The target is a protein from Bacillota that contains a transcriptional coactivator p15 (PC4) C-terminal domain; the sequence used may be just one domain of it. The site spans a face of strands, a neighbouring helix and nearby loops, and mixes hydrophobic side chains with charges of both signs.

Target sequence: MIGGGKMSDWKNIKIDGIARIEKCVGEFQIWELRKTPYGKFKVKIFERIDGSFAGFTNIRLKSIEDGSPESGVGFGISISEALEDTLNNFMEMLNQRKELSEDDFEWSHPDDF

The binder is a 126-residue nanobody, numbered sequentially along the chain rather than by an antibody scheme.

Starting sequence: QVQLVESGGGLVQAGGSLRLSCAASGRTSGIKSMGWFRQAQGKEREFVATILWASNRKYYTNSVKGRFTISRDDATNTVYLQMNSLKPEDTAIYYCAARTNYRFYDPLDADSYDYWGQGTQVTVSS

Structure prediction before any mutation:
Amino acid sequence: MIGGGKMSDWKNIKIDGIARIEKCVGEFQIWELRKTPYGKFKVKIFERIDGSFAGFTNIRLKSIEDGSPESGVGFGISISEALEDTLNNFMEMLNQRKELSEDDFEWSHPDDF
Amino acid sequence: QVQLVESGGGLVQAGGSLRLSCAASGRTSGIKSMGWFRQAQGKEREFVATILWASNRKYYTNSVKGRFTISRDDATNTVYLQMNSLKPEDTAIYYCAARTNYRFYDPLDADSYDYWGQGTQVTVSS
Repeated sequence: MIGGGKMSDWKNIKIDGIARIEKCVGEFQIWELRKTPYGKFKVKIFERIDGSFAGFTNIRLKSIEDGSPESGVGFGISISEALEDTLNNFMEMLNQRKELSEDDFEWSHPDDF
Repeated sequence: QVQLVESGGGLVQAGGSLRLSCAASGRTSGIKSMGWFRQAQGKEREFVATILWASNRKYYTNSVKGRFTISRDDATNTVYLQMNSLKPEDTAIYYCAARTNYRFYDPLDADSYDYWGQGTQVTVSS
């Protein structure tokens, strides 16, 4: 949509101490039955200030190098593009691993999703 | 801790090419992504390109797609930015950045990056 006579009001909010605001515009349940341990996980899609979209998974893969948990992440100019990119990114992370077990995964905390 | 050293900047005519290098050293095992940001005079630092370590996926800001290519050399912990068809608006200080922080999920956002090089100047004359 062309930004008519004004920008979105939430994109203009400025409060000292708040670094940024993002709007959750989608949450998807994903069934993945081969490589992840629980059959399903979620992706949230956020609209960014510039009008683009970012997605991330609530299931994370622990790095083989330092054990830190990493979400799948993706980007796009639409909700669908960001979702697809997020899933492609995450599946590529999984496909790089020769073997996976439940111990390689960690859920985001509910408050960190 | 990670140390980043950029090289390859300089002065080039419009339409020309440059290749930037960024060598990472120190405790590099925790790197989640590495990329390039740039800052033109009087502007905020902006995302240029990044490569995700776990998936090898690459992302570019729209204004450089098709002209810039990010790549990595795993043996030397070095990332490169090949910049072709340079334009005067590409003039900026280019910074290499490395992200070991997994809590910020946006590898395109400078705030997600915890290690930065000193920057290398790229100047494109018209």

Nothing here has been assayed: all structures and effects on binding are a model's predictions. Each design is compared with the parent sequence, the best one up to that point.

The first replacement is G30D in CDR1, where the glycine only grazes the target's Asp66. It is predicted to weaken binding. The new carboxylate lies near that of Asp66, so repulsion is a likely cause, and the binder's Asp111 also loses its salt bridge to the target's Arg20.

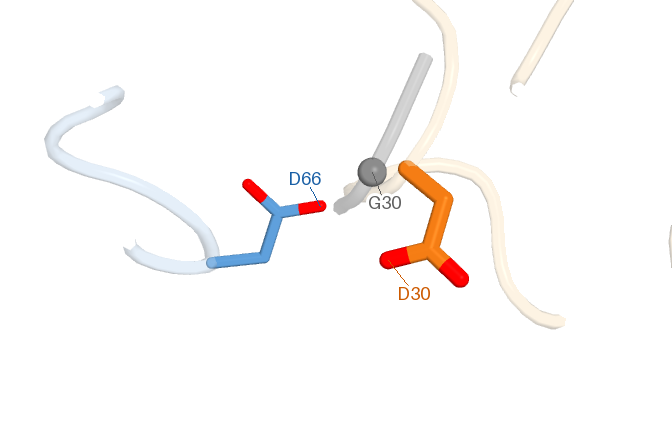
G30D beside the target's Asp66, with the old residue gray, the new one orange and target residues blue. Throughout, dashed lines are the polar contacts of just the one model drawn; the text follows the consensus of the predictions, so the two can differ.

L108Y replaces a CDR3 leucine that rests against the target's Phe75. This is predicted to be strongly deleterious. The model cannot place the variant with confidence, so any explanation is tentative, but a rigid ring with a polar tip may fit poorly here.

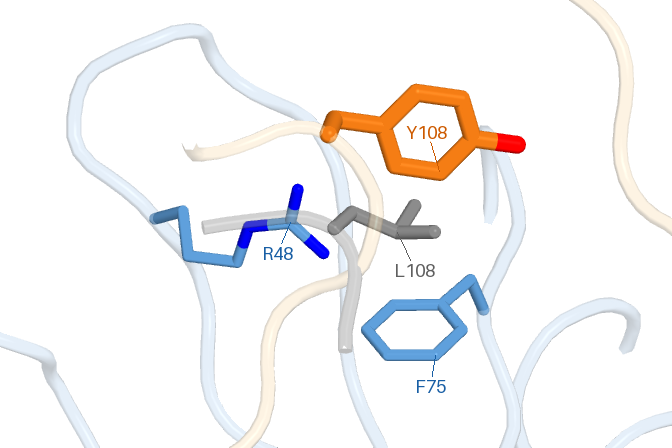
L108Y with the target's Arg48 and Phe75.

The next design pairs Y59N in CDR2 with D109E in CDR3. Tyr59 lies against the target's Phe75 and Asp85 and hydrogen-bonds to the latter, while Asp109 forms a salt bridge with Arg20. Predicted binding is much weaker, and no reliable pose emerges. Losing the ring looks more disruptive than lengthening an acid, but the two effects cannot be separated.

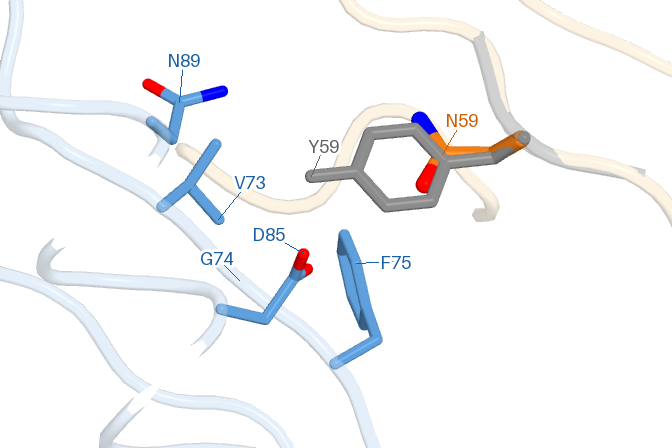
Y59N, overlaid on the parent's pose, with target residues including Phe75 and Asp85.

S55T adds a methyl group to a CDR2 serine that hydrogen-bonds to Asn89 on the target's helix. The replacement is predicted to be beneficial and enters the parent sequence. Threonine keeps the bond and also packs against Glu92 and Met93, which probably explains the gain. Next door, the binder's Ala54 trades its contact with Met93 for a backbone hydrogen bond to Gln96.

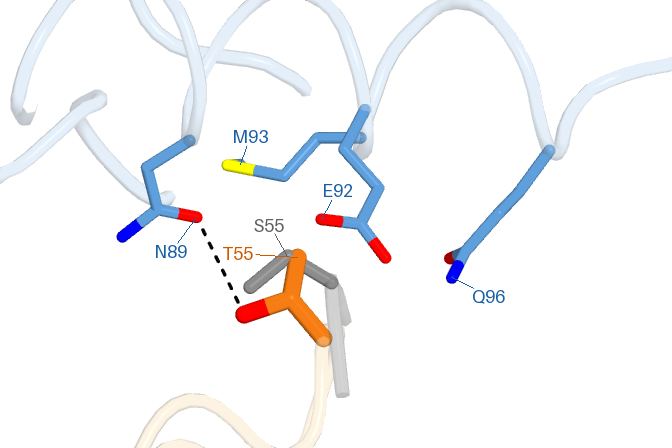
S55T with the target's Asn89, Glu92, Met93 and Gln96.

L108E puts an acid in place of the leucine, which in this parent touches the target's Arg48 as well as Phe75. The model predicts a large loss of binding and finds no convincing pose. Any attraction to Arg48 presumably fails to repay the cost of moving a charge against an aromatic ring.

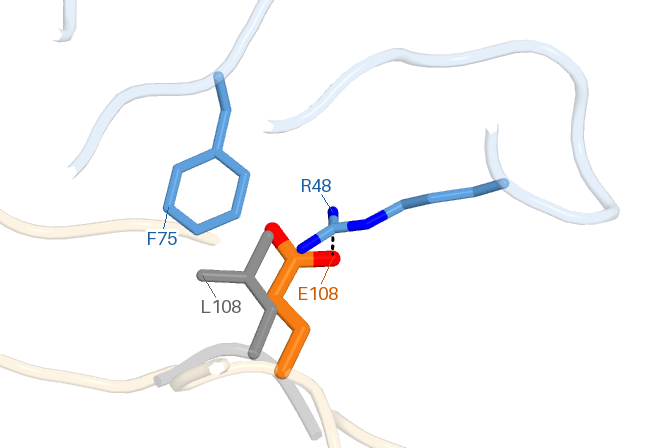
L108E with the target's Arg48 and Phe75.

Y102W enlarges a CDR3 aromatic that sits on the target's Pro69. The effect is predicted to be neutral, and the parent keeps tyrosine. Tryptophan covers Ser68 as well as Pro69, and salt bridges rearrange elsewhere for no net gain. Either ring seems adequate against the proline.

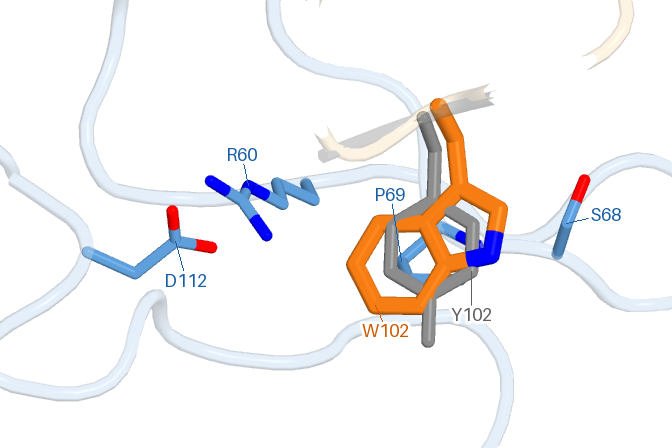
Y102W with target residues including Ser68 and Pro69.

F104N changes a CDR3 phenylalanine that has no consistent contact with the target. It is predicted to strengthen binding and is carried forward. Asparagine packs against the target's Phe56, which the binder's Tyr105 now leaves, and hydrogen-bonds to Arg60 and Ser71. The binder's Arg103 reaches Asp112, though it also nears the like-charged Arg60. A small amide apparently settles where the ring could not.

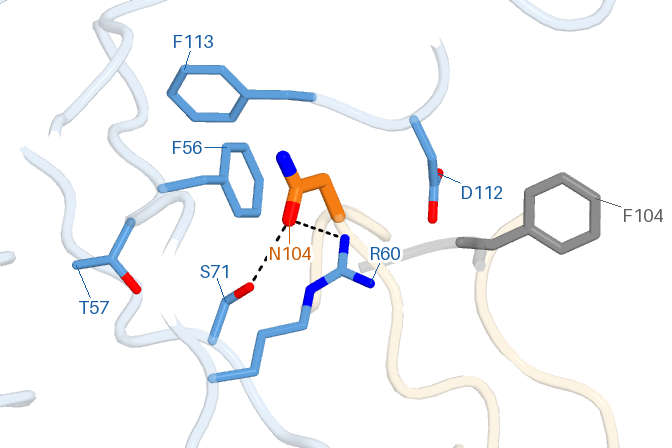
F104N, with the old binder overlaid on the new pose, among target residues including Phe56, Arg60 and Ser71.

L108W substitutes the largest aromatic for the leucine lying against the target's Arg48 and Phe75. The prediction is deleterious, so leucine stays. Tryptophan reaches the target's Ala54, Gly74 and Phe75, but the binder's Asp106 and Pro107 both come off Phe75, suggesting that the ring displaces its own loop. Size cannot be the whole story, since tyrosine fared worse in an earlier parent.

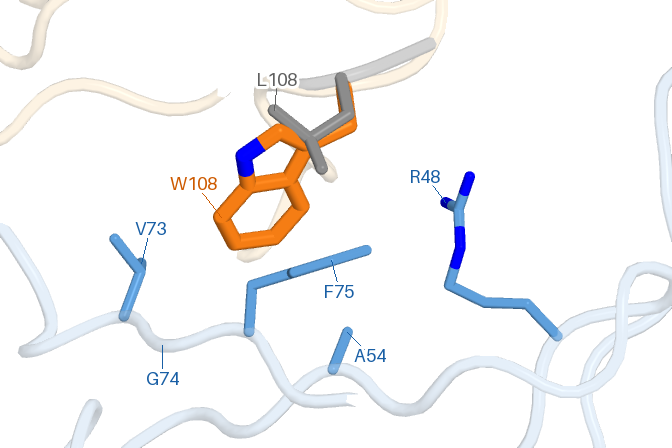
L108W with target residues including Ala54, Gly74 and Phe75.

Y102N and L108G together shrink two CDR3 side chains: the tyrosine on the target's Ser68 and Pro69, and the leucine on Arg48 and Phe75. Binding is predicted to weaken sharply. With no dependable pose to inspect, the loss of nonpolar surface is a reasonable guess, and neither replacement can be singled out.

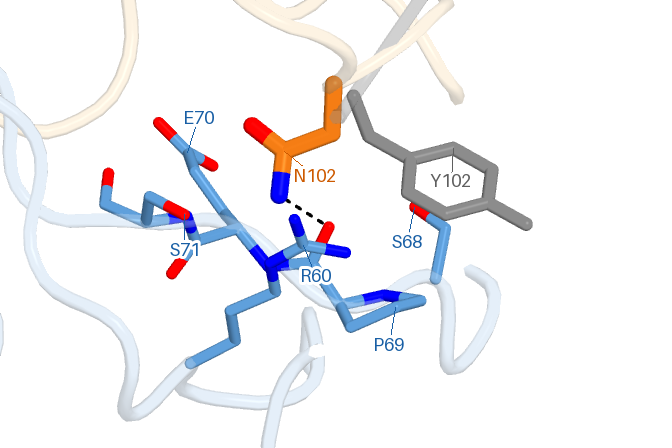
Y102N with target residues including Ser68 and Pro69.

N104Y returns a ring to the position where asparagine contacts the target's Phe56, Arg60 and Ser71. This design is predicted to bind more weakly. Like the original phenylalanine, tyrosine finds no lasting contact, which suggests that an aromatic does not fit this spot.

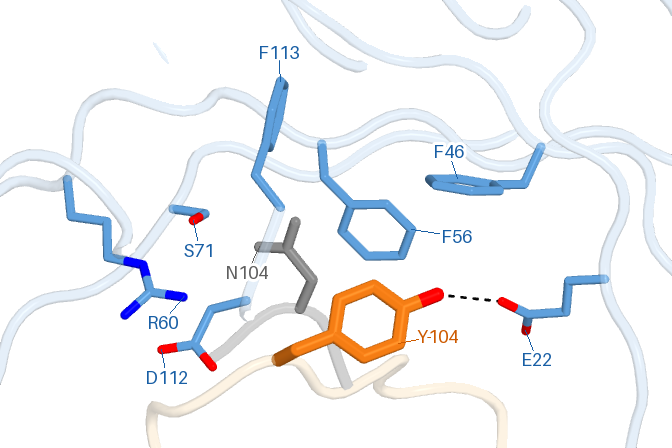
N104Y with target residues including Phe56, Arg60 and Ser71.

T55S restores the starting serine in place of a threonine that now packs against the target's Glu92 and Met93. The reversion is predicted to be deleterious. Serine hydrogen-bonds to Asn89 and touches Glu92 but misses Met93, and the binder's Ala54 loses its bond to Gln96. This supports a role for the methyl group in seating CDR2 on the helix.

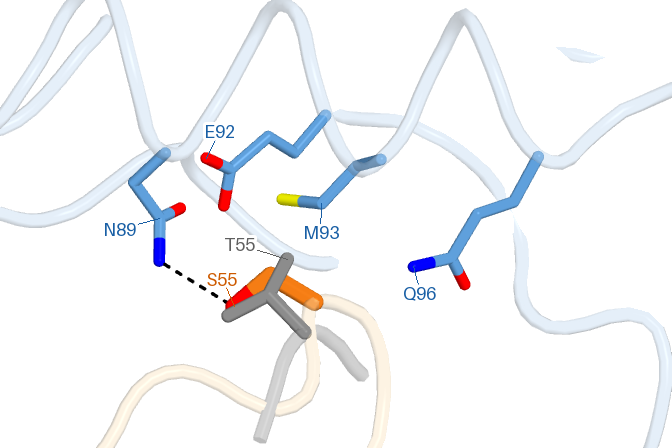
T55S with the target's Asn89, Glu92, Met93 and Gln96.

Another design combines W53R in CDR2 with D111L in CDR3. Trp53 makes no persistent contact, and Asp111 by now only brushes the target's Ala19 and Arg20. The pair is predicted to be beneficial, and both join the parent sequence. Leu111 packs against Ala19 and Arg20, while Arg53 just reaches Glu65. The binder's Lys32 exchanges its salt bridge with Asp66 for a hydrogen bond to the Ser68 backbone. The new packing could explain the gain, as could added positive charge near an acidic loop; neither replacement is tested alone.

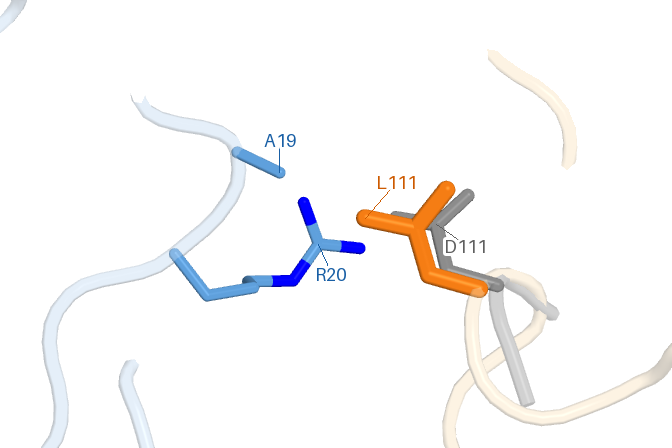
D111L with the target's Ala19 and Arg20.

K32S in CDR1 comes next, together with N104Q. Lys32 hydrogen-bonds to the target's Ser68 and lies along Glu70, and Asn104 in this parent packs against Phe56 and Phe113. The combination is predicted to weaken binding. Ser32 hardly reaches Glu70 and Gln104 holds no stable contact, so either could be responsible.

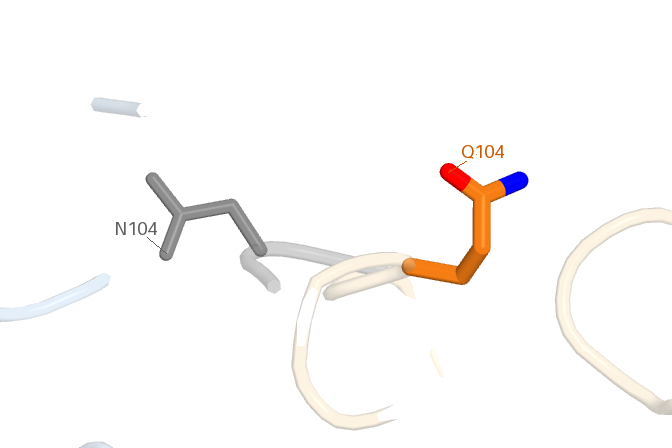
N104Q, with the old binder overlaid on the new pose and no target residue near enough to draw.

N104V and L108V put valine at two CDR3 positions, where asparagine meets the target's Phe56 and Phe113 and leucine meets Arg48 and Phe75. Together they are predicted to be severely deleterious. Val104 has no regular partner, Val108 retains only Phe75, and the binder's Arg103 and Asp106 lose packing too. Short, branched side chains may lack the reach or distort the loop, though each one's share is unknown.

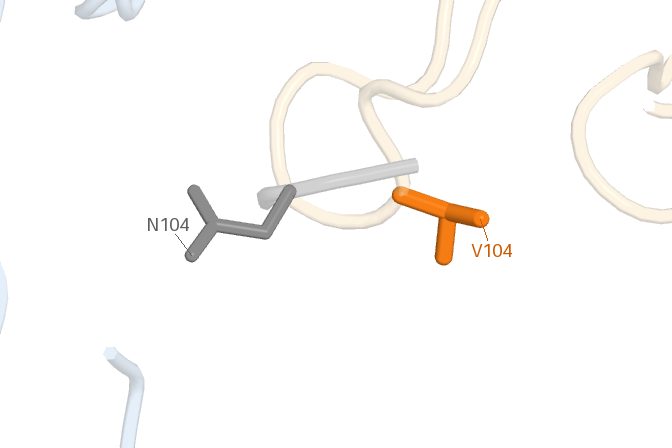
N104V, with the old binder overlaid on the new pose and no target residue in drawing range.

K32S alone removes the lysine that engages the target's Ser68 and Glu70. The model predicts weaker binding, so this replacement is costly even without N104Q. Serine appears too short to do more than graze Glu70. The binder's Arg53 forms salt bridges with Asp66 and Glu70, but these do not compensate, and its Ala54 again loses the bond to Gln96.

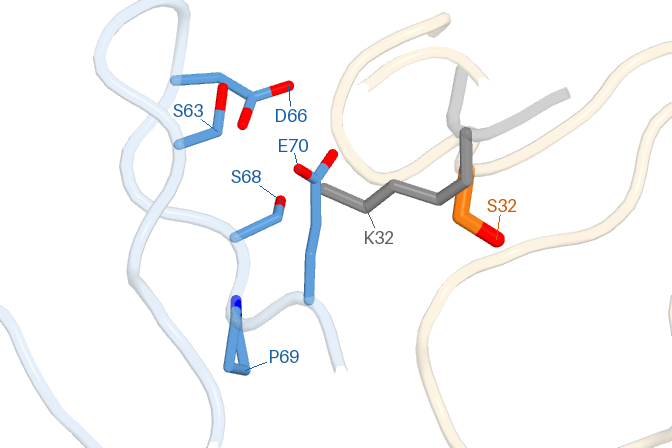
K32S with target residues including Asp66, Ser68 and Glu70.

G30N is paired with R57S in CDR2. The Gly30 backbone now hydrogen-bonds to the target's Asp66, while Arg57 forms salt bridges with Asp85 and Glu92 and packs against Asn88 and Asn89. The design is predicted to be deleterious. Asn30 makes only glancing contact with Asp66, and Ser57 offers just a hydrogen bond to Asn89. The lost salt bridges are a plausible cause, but G30N may contribute.

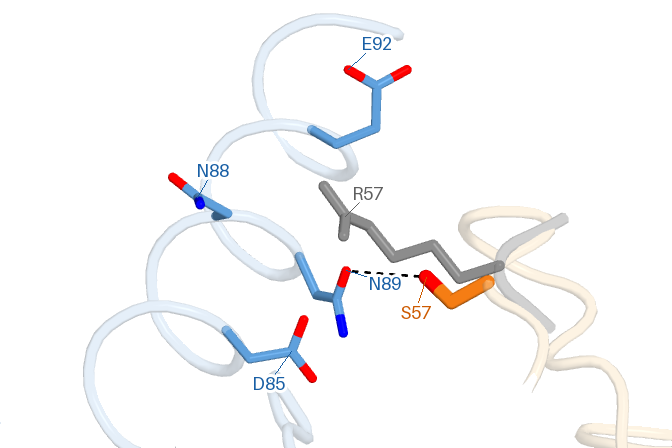
R57S with the target's Asp85, Asn88, Asn89 and Glu92.

The best design overall carries W53R, S55T, F104N and D111L. It is predicted to bind far more strongly than the starting nanobody, with a confidently modelled interface.

Final sequence: QVQLVESGGGLVQAGGSLRLSCAASGRTSGIKSMGWFRQAQGKEREFVATILRATNRKYYTNSVKGRFTISRDDATNTVYLQMNSLKPEDTAIYYCAARTNYRNYDPLDALSYDYWGQGTQVTVSS

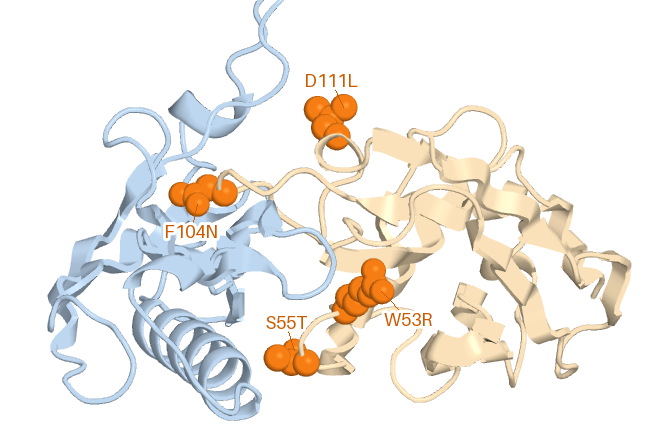
The final complex, with the target pale blue, the binder pale orange and side chains that differ from the start as orange spheres.

The predictions favor a binder that covers the target's Phe75 with Tyr59, Asp106, Pro107 and Leu108, flanked by salt bridges from Asp106 to Arg48 and from Asp109 to Arg20. Position 108 prefers leucine: aromatic and acidic replacements lower predicted binding, as do the paired designs containing glycine or valine. Elsewhere in CDR3, the model accepts tyrosine or tryptophan at 102 against the target's Pro69, and prefers asparagine to an aromatic at 104, beside Phe56.

Along the target's helix, the predictions favor threonine over serine at binder position 55 and, less certainly, arginine at 57 between Asp85 and Glu92. Near the target's acidic Asp66 and Glu70, they favor keeping the long, basic Lys32 and avoiding an acid at 30. Arg53 and Leu111 are supported only as a pair, with the leucine providing the clearer contact, against the target's Ala19 and Arg20.